The target was an RNA-binding protein from Bacteroidales, possibly a single domain of it.

Target sequence (residues written without a prefix): MRRKNTEQIGDIIMQFLRSEGLETPLNQYRLIEAWKDVLGQDIGKYTGEMFIKNQTLHVQIKSSVLKQDLMMSRSNIIKRLNEYVKANVITEIIFH

Starting antibody Fv (heavy chain H: and light chain L:, each numbered sequentially): VH: DVQLQQSGAELVRPGASVKLSCKASGYNFAKQYLHWVKQTPVHGLEWIGAIYPNVDLNAYSQKFKGKATKTADKSSSTAYMELRSLTSEDSAVYYCTIETDDTHALEYWGQGTLVTVSS VL: DIVMTQSPKSMSMSVGERVTLSCKASENVKKWLSWYQQKPEQSPKLLIYGISNRLTGVPDRFTGSGSATDFTLTLSSVQAEDLADYYCGQDSDVPFTFGAGTKLELK

Modelled complex:
Amino acid sequence: MRRKNTEQIGDIIMQFLRSEGLETPLNQYRLIEAWKDVLGQDIGKYTGEMFIKNQTLHVQIKSSVLKQDLMMSRSNIIKRLNEYVKANVITEIIFH
Amino acid sequence: DVQLQQSGAELVRPGASVKLSCKASGYNFAKQYLHWVKQTPVHGLEWIGAIYPNVDLNAYSQKFKGKATKTADKSSSTAYMELRSLTSEDSAVYYCTIETDDTHALEYWGQGTLVTVSS
Amino acid sequence: DIVMTQSPKSMSMSVGERVTLSCKASENVKKWLSWYQQKPEQSPKLLIYGISNRLTGVPDRFTGSGSATDFTLTLSSVQAEDLADYYCGQDSDVPFTFGAGTKLELK
Repeated sequence: MRRKNTEQIGDIIMQFLRSEGLETPLNQYRLIEAWKDVLGQDIGKYTGEMFIKNQTLHVQIKSSVLKQDLMMSRSNIIKRLNEYVKANVITEIIFH
Repeated sequence: DVQLQQSGAELVRPGASVKLSCKASGYNFAKQYLHWVKQTPVHGLEWIGAIYPNVDLNAYSQKFKGKATKTADKSSSTAYMELRSLTSEDSAVYYCTIETDDTHALEYWGQGTLVTVSS
Repeated sequence: DIVMTQSPKSMSMSVGERVTLSCKASENVKKWLSWYQQKPEQSPKLLIYGISNRLTGVPDRFTGSGSATDFTLTLSSVQAEDLADYYCGQDSDVPFTFGAGTKLELK
């Protein structure tokens, strides 16, 4: 039985989310990758540091105007991020 | 082949509302930013806002908050913009345009919709 | 809001002449500077993105340059089909903003 590439990526992301805070540069790369998939590559212009703590995604947003618009979409962003990782591991987002 | 087909010209009275459409094809509608731009001789090109359908993200220029409401229908790959409480200042050509990952710029443009508000 | 200032407002040129259009931003826009061409009765068309990258199909007589707040679009040899309005635009910050444009006319 061989895993599909999609299932293998999902398993890797699940390990990352469960391990929380280990190997920070690798965790940031995986978070940024998921974030850009959900919000499009252009969001990277405005995205600073990201991390997960206590099932809460913390994201620095470099534009105060965009930050307010993103807050209005939090529920949809959480939904799409959890779909990306194929689990309900993020329950809240805080924008800084 | 990316294409943006906008709805036809509108002649409307002051105080009315109008809903413009932009039907998209040739790309993943849910995962590209679609923008609206107003053009007048007096003010030139003005960015109204953007929508990102994948998470229903709606960004507005502060000037157009309360004037414009943007929505998107993923099933028909169609973006909409409603303009309310129309005045002569709203007479313009309105464009939808796509920001792409390759350029990070407004690469594909619709043909524009002329809105004329006359008393 | 980032203010984009273009100069000149218009110019008249003969075919074959070199033309330089100026665009200044009120703040550092990094590489998020683009140039658009709009011919009469047409939609804007992207010419240059990321300061200096020509979109596929744009003639190499169009050259974008500059950095931070000062940018130029140069046409090395103006052709008849280059009659248009030219706009710079920034997408470094929200809201996106455009210059007032430069009208290029041929004699």

All structures and binding effects below came from computational prediction, not from experiments at the bench.

L:V94->I, in CDR-L3, seemed to leave predicted affinity where it was. The valine had only grazed Y46, S63 and V65, whereas the longer isoleucine packed against L66, and H:Y33 picked up packing on L39. The added hydrophobic contact brought no clear benefit, and the starting design remained the template.

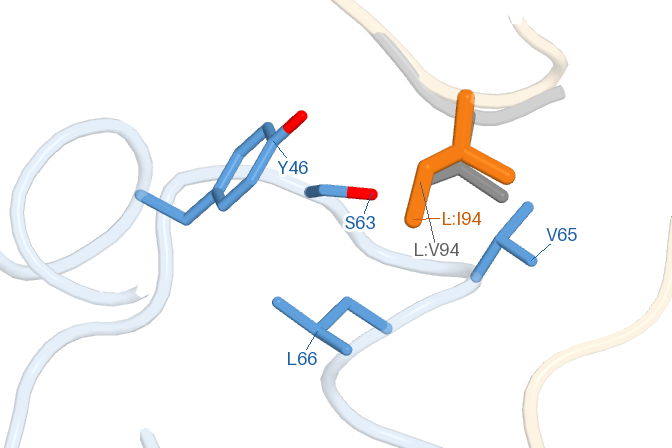
L:V94->I near Y46, S63, V65 and L66, with the old side chain gray, the new one orange and target residues blue. The close-ups each come from a single predicted structure, whose polar contacts are dashed; the discussion ignores those that don't recur across predictions.

The predicted affinity of the H:N54->R mutant came out behind the template's. This CDR-H2 asparagine had hydrogen-bonded to the backbone of V38 and made a backbone hydrogen bond with R80. With arginine, the model found no reliable placement, perhaps because a long, positive side chain sat poorly beside R80.

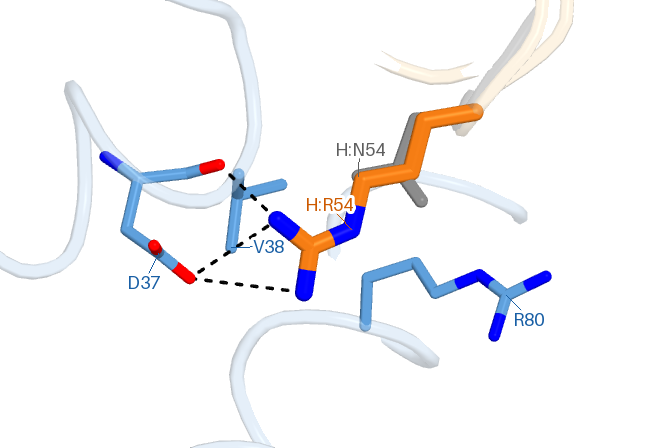
H:N54->R with target residues D37, V38 and R80.

Judged against the template, the L:D91->T mutant had a firmer predicted hold. The CDR-L3 aspartate had formed a salt bridge with K45 and backbone hydrogen bonds with K45 and Y46. Threonine kept only the backbone bond to K45, while H:Y33 gained packing on L39. These contacts did not readily explain the gain, though shedding an acid from a surface facing D42 may have helped. This mutant became the template.

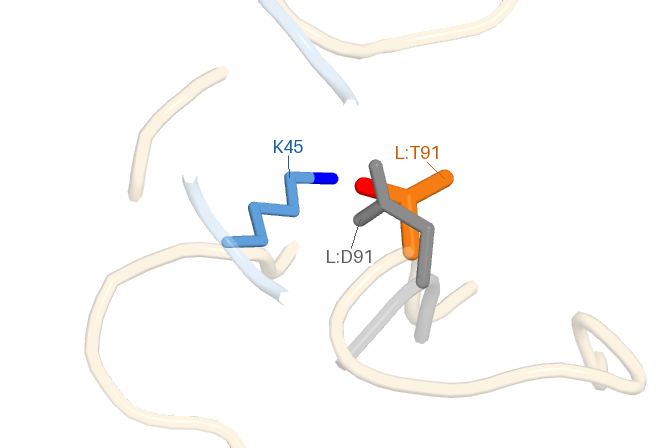
L:D91->T beside target residue K45.

H:Y33->W + L:S92->Y + L:F96->Y appeared to leave predicted affinity far lower. In CDR-H1, H:Y33 had hydrogen-bonded to the L39 backbone and packed on L39 and D42. In CDR-L3, L:S92 had brushed K45 and Y46, and L:F96 had brushed D42 and Y46. The mutant could not be placed with confidence. Enlarging all three side chains may have crowded this helix, but no single change could be blamed.

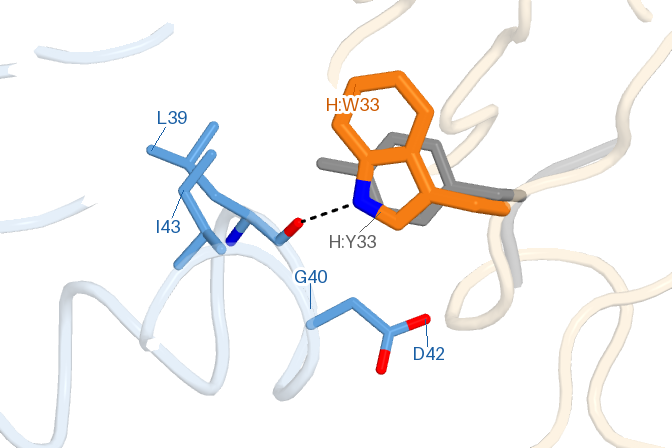
H:Y33->W among target residues L39, G40, D42 and I43.

Set against the template, the computed affinity of H:N54->I + H:D56->G + H:L57->Y fell far behind. This stretch of CDR-H2 had supplied the hydrogen bonds from H:N54 to V38 and R80, a backbone bond between H:D56 and S73, and packing of H:L57 on D69 and L70. No dependable binding mode emerged, and the changes could not be separated.

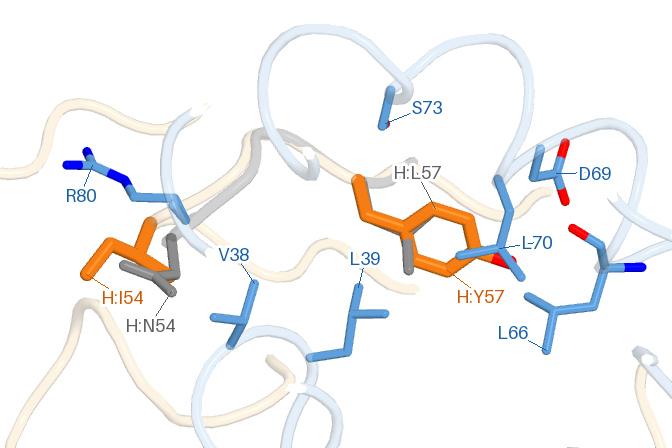
H:L57->Y and H:N54->I laid onto the earlier design's pose, with V38, L39, L66, D69, L70, S73 and R80.

The modelled hold of H:N54->Y + H:D101->S + L:V94->I was far firmer than the template's. H:Y54 gave up the hydrogen bond to V38 but packed on V38 and R80, keeping the backbone bond to R80. An aromatic ring can lie against both a valine and the flat end of an arginine. In CDR-H3, H:S101 packed on Q41 as the aspartate had, without bringing a negative charge near D42. L:I94 packed on V65 and L66, L:D93 gained a hydrogen bond to S63, and H:H104 lost packing on K45. The credit could not be divided, although L:V94->I alone had been neutral earlier. All three changes entered the template.

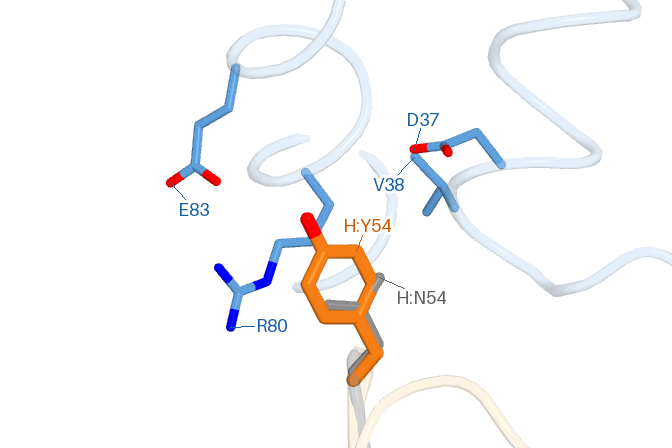
H:N54->Y with target residues D37, V38, R80 and E83.

H:Y33->W on its own seemed to lower predicted affinity. Tryptophan kept the hydrogen bond to the L39 backbone but lost the tyrosine's packing on L39 and D42, and the backbone bond between H:D56 and S73 disappeared. The larger ring apparently could not settle in these surroundings.

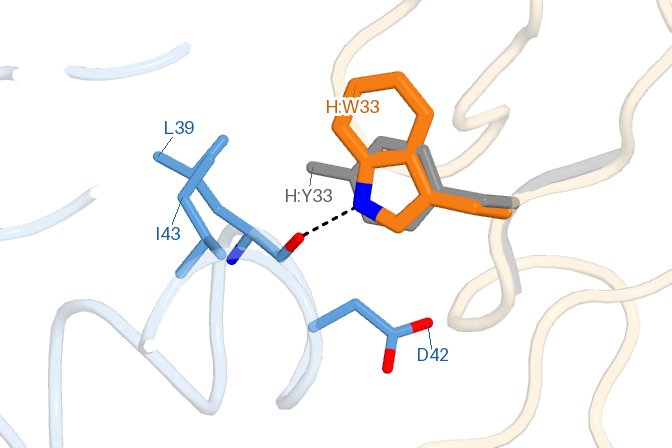
H:Y33->W with target residues L39, D42 and I43.

The predicted affinity of the H:Q32->R mutant came out even with the template's. Neither side chain at this CDR-H1 position made a lasting contact with the target, so the added positive charge found no partner. The template kept its glutamine.

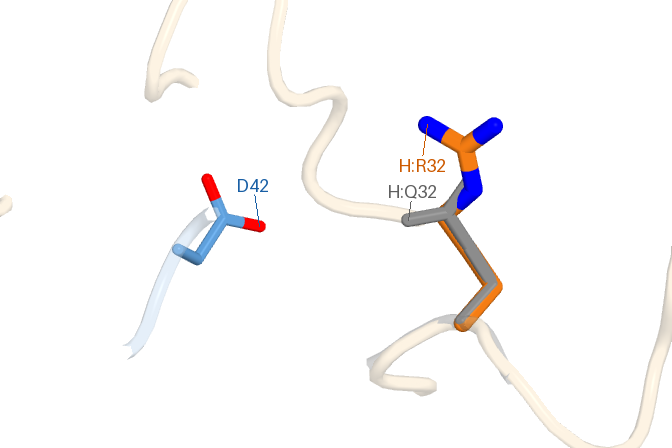
H:Q32->R and target residue D42.

Judged against the template, H:Y52->V had a far looser predicted hold. This CDR-H2 tyrosine had packed on V38, L39 and G40 and hydrogen-bonded to the backbones of V38 and G40. Valine has neither its reach nor its hydroxyl, and the model could not settle on a pose. Probably nothing else in this template could replace those contacts.

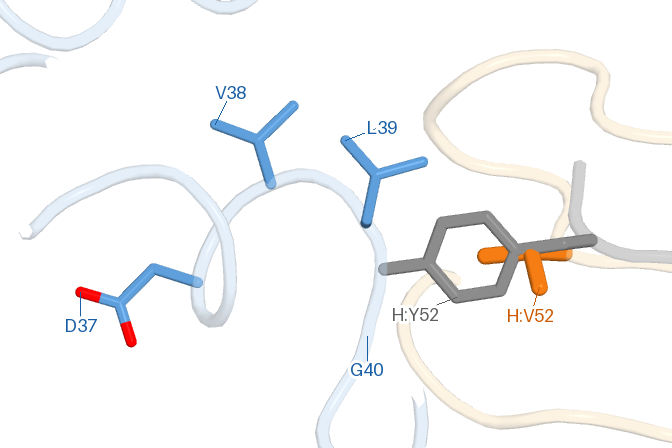
H:Y52->V with target residues D37, V38, L39 and G40.

H:Y54->G + H:N58->T + H:T100->S appeared to leave predicted affinity far lower, with no trustworthy pose. H:N58 in CDR-H2 had only skimmed D69, and H:T100 in CDR-H3 had only skimmed D42. Removing the ring that packed on V38 and R80 was the likeliest cause, though this mutant did not isolate it.

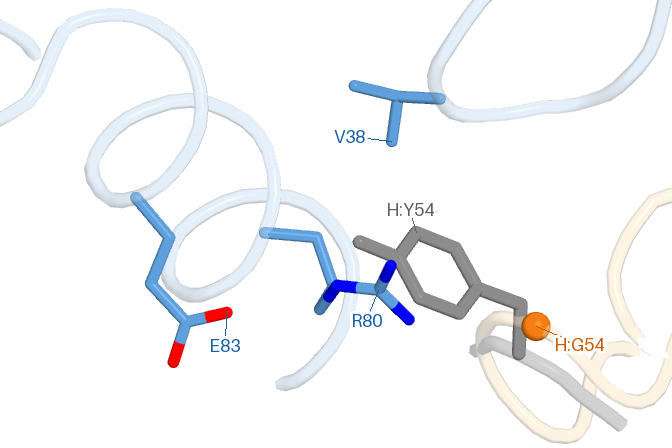
H:Y54->G with target residues V38, R80 and E83.

The computed affinity of the H:Y54->L mutant came out far behind the template's. Leucine still packed on V38 and R80, but the backbone hydrogen bond to R80 was gone. Hydrophobic bulk alone evidently fell short, which suggested that the tyrosine's broad, flat ring mattered.

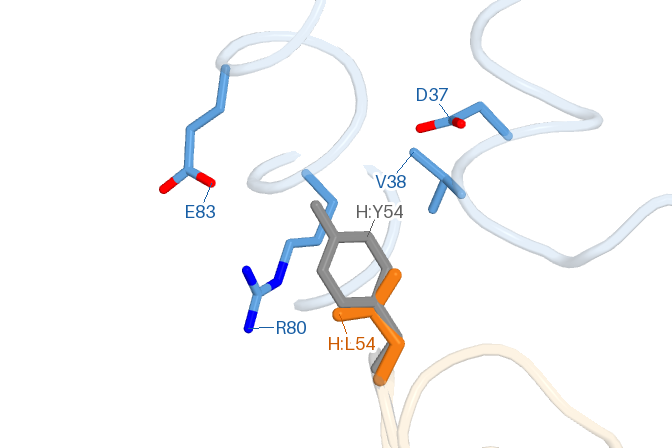
H:Y54->L with target residues D37, V38, R80 and E83.

The predicted hold of the H:D56->T mutant was looser than the template's. Aspartate and threonine made the same backbone hydrogen bond with S73, so the contacts offered no explanation. A beta-branched residue may have suited the shape of CDR-H2 less well.

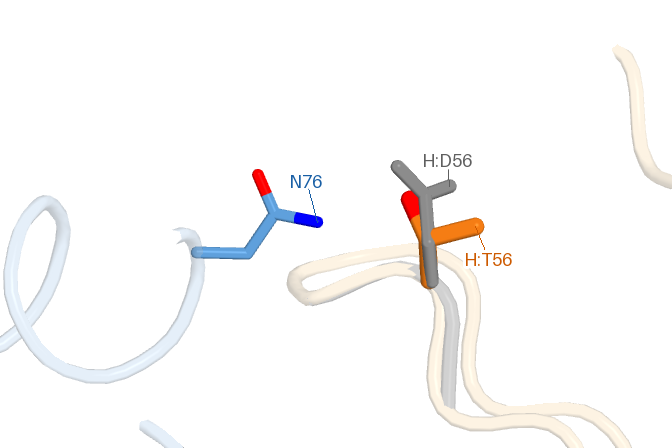
H:D56->T and target residue N76.

H:Q32->R + H:Y33->W + H:Y52->A seemed to raise predicted affinity. H:A52 gave up the tyrosine's contacts and only grazed L39. H:W33 kept the hydrogen bond to the L39 backbone, added a backbone bond with D42, and packed on D42, I43, Y46 and L66. H:R32 now formed a salt bridge with D42. Elsewhere, H:K31 gained a backbone-to-backbone bond with Q41, H:Y54 reached Y84 and H:V55 packed on V38. Lost were the packing of H:V55 on N76 and of H:L57 on D69, and the bond from H:D56 to S73.

Separately, the arginine had been neutral, the tryptophan unfavorable and a smaller residue at H:52, valine, very unfavorable. The changes therefore seemed interdependent: alanine plausibly made room for tryptophan, which in turn made up for the missing tyrosine. All three joined the template.

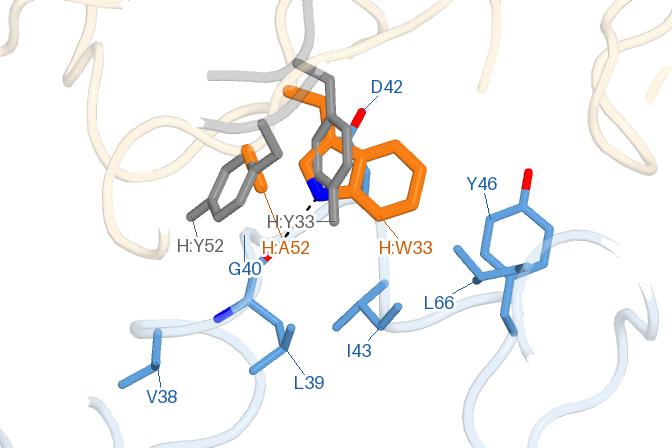
H:Y33->W and H:Y52->A with target residues V38, L39, G40, D42, I43, Y46 and L66.

Set against the new template, the predicted affinity of H:H104->D came out even. Both residues at this CDR-H3 position made only glancing contact with K45, and the aspartate formed no salt bridge. L:W32 gained packing on K45 to no clear effect, and the change was not kept.

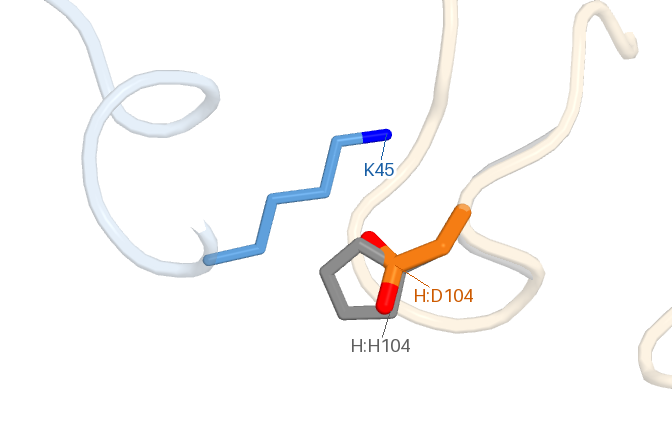
H:H104->D beside target residue K45.

The modelled hold of H:Y54->H + H:V55->L + H:S101->A was looser than the template's. Histidine packed on V38 but lost R80 and Y84. Leucine kept the valine's packing on V38, L39 and R80 and its backbone bond to N76, but lost I77. Alanine dropped a faint contact with Q41. Thinner packing by CDR-H2 was a reasonable explanation, though no change was isolated.

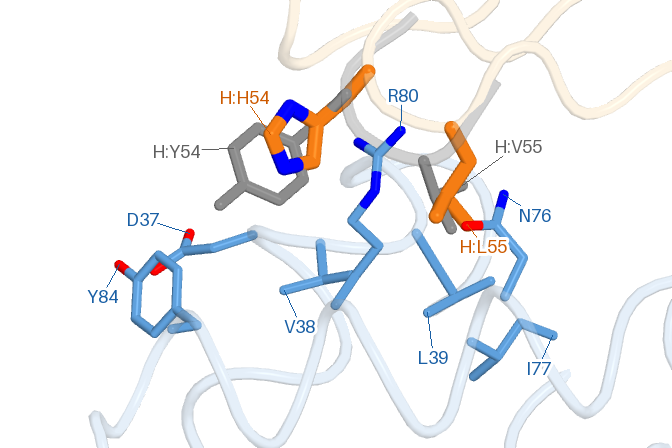
H:V55->L and H:Y54->H with target residues D37, V38, L39, N76, I77, R80 and Y84.

H:K31->Y, in CDR-H1, appeared to leave predicted affinity unchanged. The salt bridge with D37 gave way to ring packing on the same residue, and the backbone-to-backbone bond with Q41 survived. The exchange seemed roughly even, and the template kept its lysine.

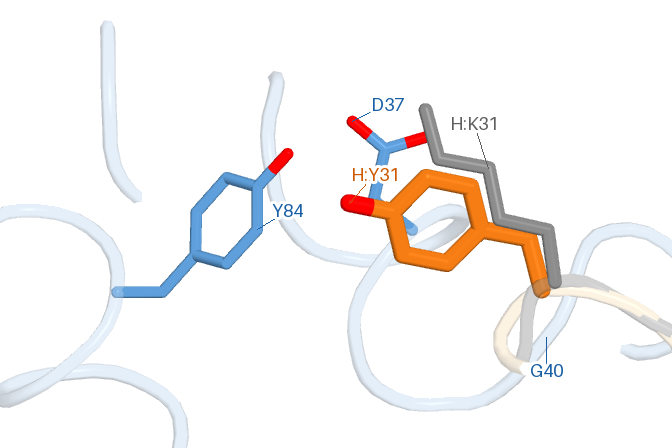
H:K31->Y with target residues D37, G40 and Y84.

The predicted affinity of the L:I94->Y mutant came out behind the template's. Tyrosine kept the packing on V65 and L66 and added Y46. H:H104 and L:W32 gained packing on K45, as did L:D93 on S63, but H:W33 lost its packing on Y46. The new ring may have competed with the tryptophan for Y46, costing more than the added contacts returned.

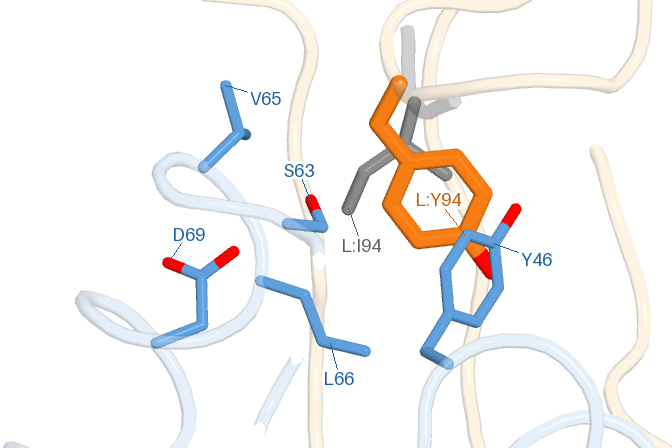
L:I94->Y with target residues Y46, S63, V65, L66 and D69.

Judged against the template, H:R32->E + H:V55->F + H:N58->R had a far looser predicted hold, and its placement was uncertain. Glutamate put a like charge where arginine had paired with D42. Phenylalanine was probably too large for the valine's niche among V38, L39, I77 and R80, while H:N58 had only brushed D69. Their separate effects remained unknown.

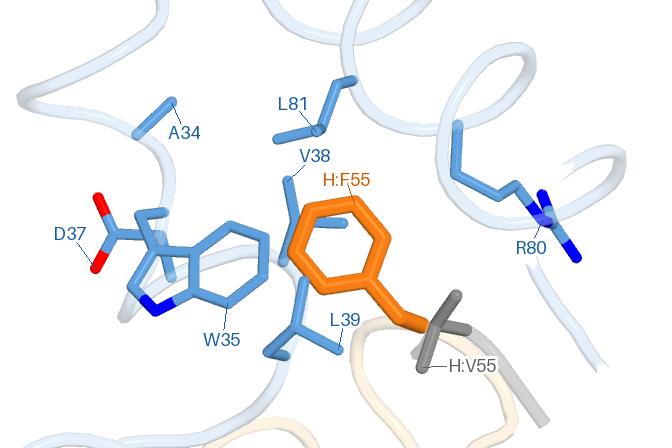
H:V55->F laid onto the earlier design's pose, with A34, W35, D37, V38, L39, R80 and L81.

The best design carried H:Q32->R + H:Y33->W + H:Y52->A + H:N54->Y + H:D101->S + L:D91->T + L:V94->I. Its predicted binding was far better than that of the start, and its interface was modelled with confidence.

Final sequence: VH: DVQLQQSGAELVRPGASVKLSCKASGYNFAKRWLHWVKQTPVHGLEWIGAIAPYVDLNAYSQKFKGKATKTADKSSSTAYMELRSLTSEDSAVYYCTIETSDTHALEYWGQGTLVTVSS VL: DIVMTQSPKSMSMSVGERVTLSCKASENVKKWLSWYQQKPEQSPKLLIYGISNRLTGVPDRFTGSGSATDFTLTLSSVQAEDLADYYCGQTSDIPFTFGAGTKLELK

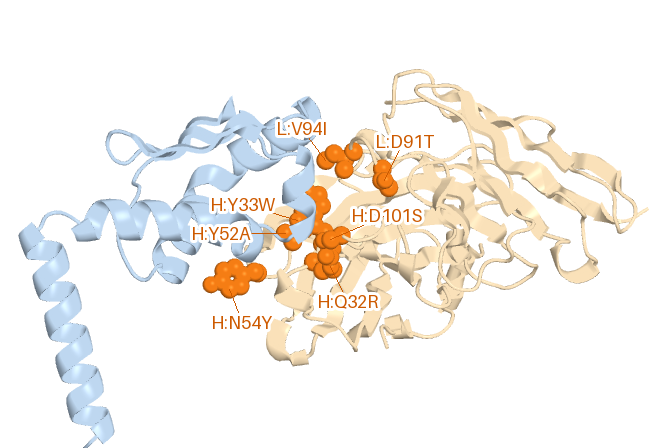
The final complex, with the target pale blue, the binder pale orange and side chains that differ from the start as orange spheres.

The predictions favored a binder that covered the target's helices with closely fitted aromatic and aliphatic side chains. They preferred tyrosine at H:54 against V38, R80 and Y84, and tryptophan at H:33 against D42, I43, Y46 and L66, the latter only alongside alanine at H:52 and arginine at H:32. The best design used a compact valine at H:55 among V38, L39, I77 and R80, leucine at H:57 on L70 and isoleucine at L:94 on V65 and L66.

Around this core, H:R32 paired with D42, H:E99 with K45 and H:K31 with D37, although tyrosine served about as well at H:31. Threonine was preferred to aspartate at L:91, and L:D93 hydrogen-bonded to S63.

The predictions disfavored arginine or leucine at H:54, threonine at H:56, tyrosine at L:94, and enlarging H:33 or shrinking H:52 in isolation. Acid at H:32 and extra bulk at H:55 were also suspect, though tried only in combinations. Overall, the predictions favored side chains that fitted their neighbors as well as the target, rather than simply more contacts.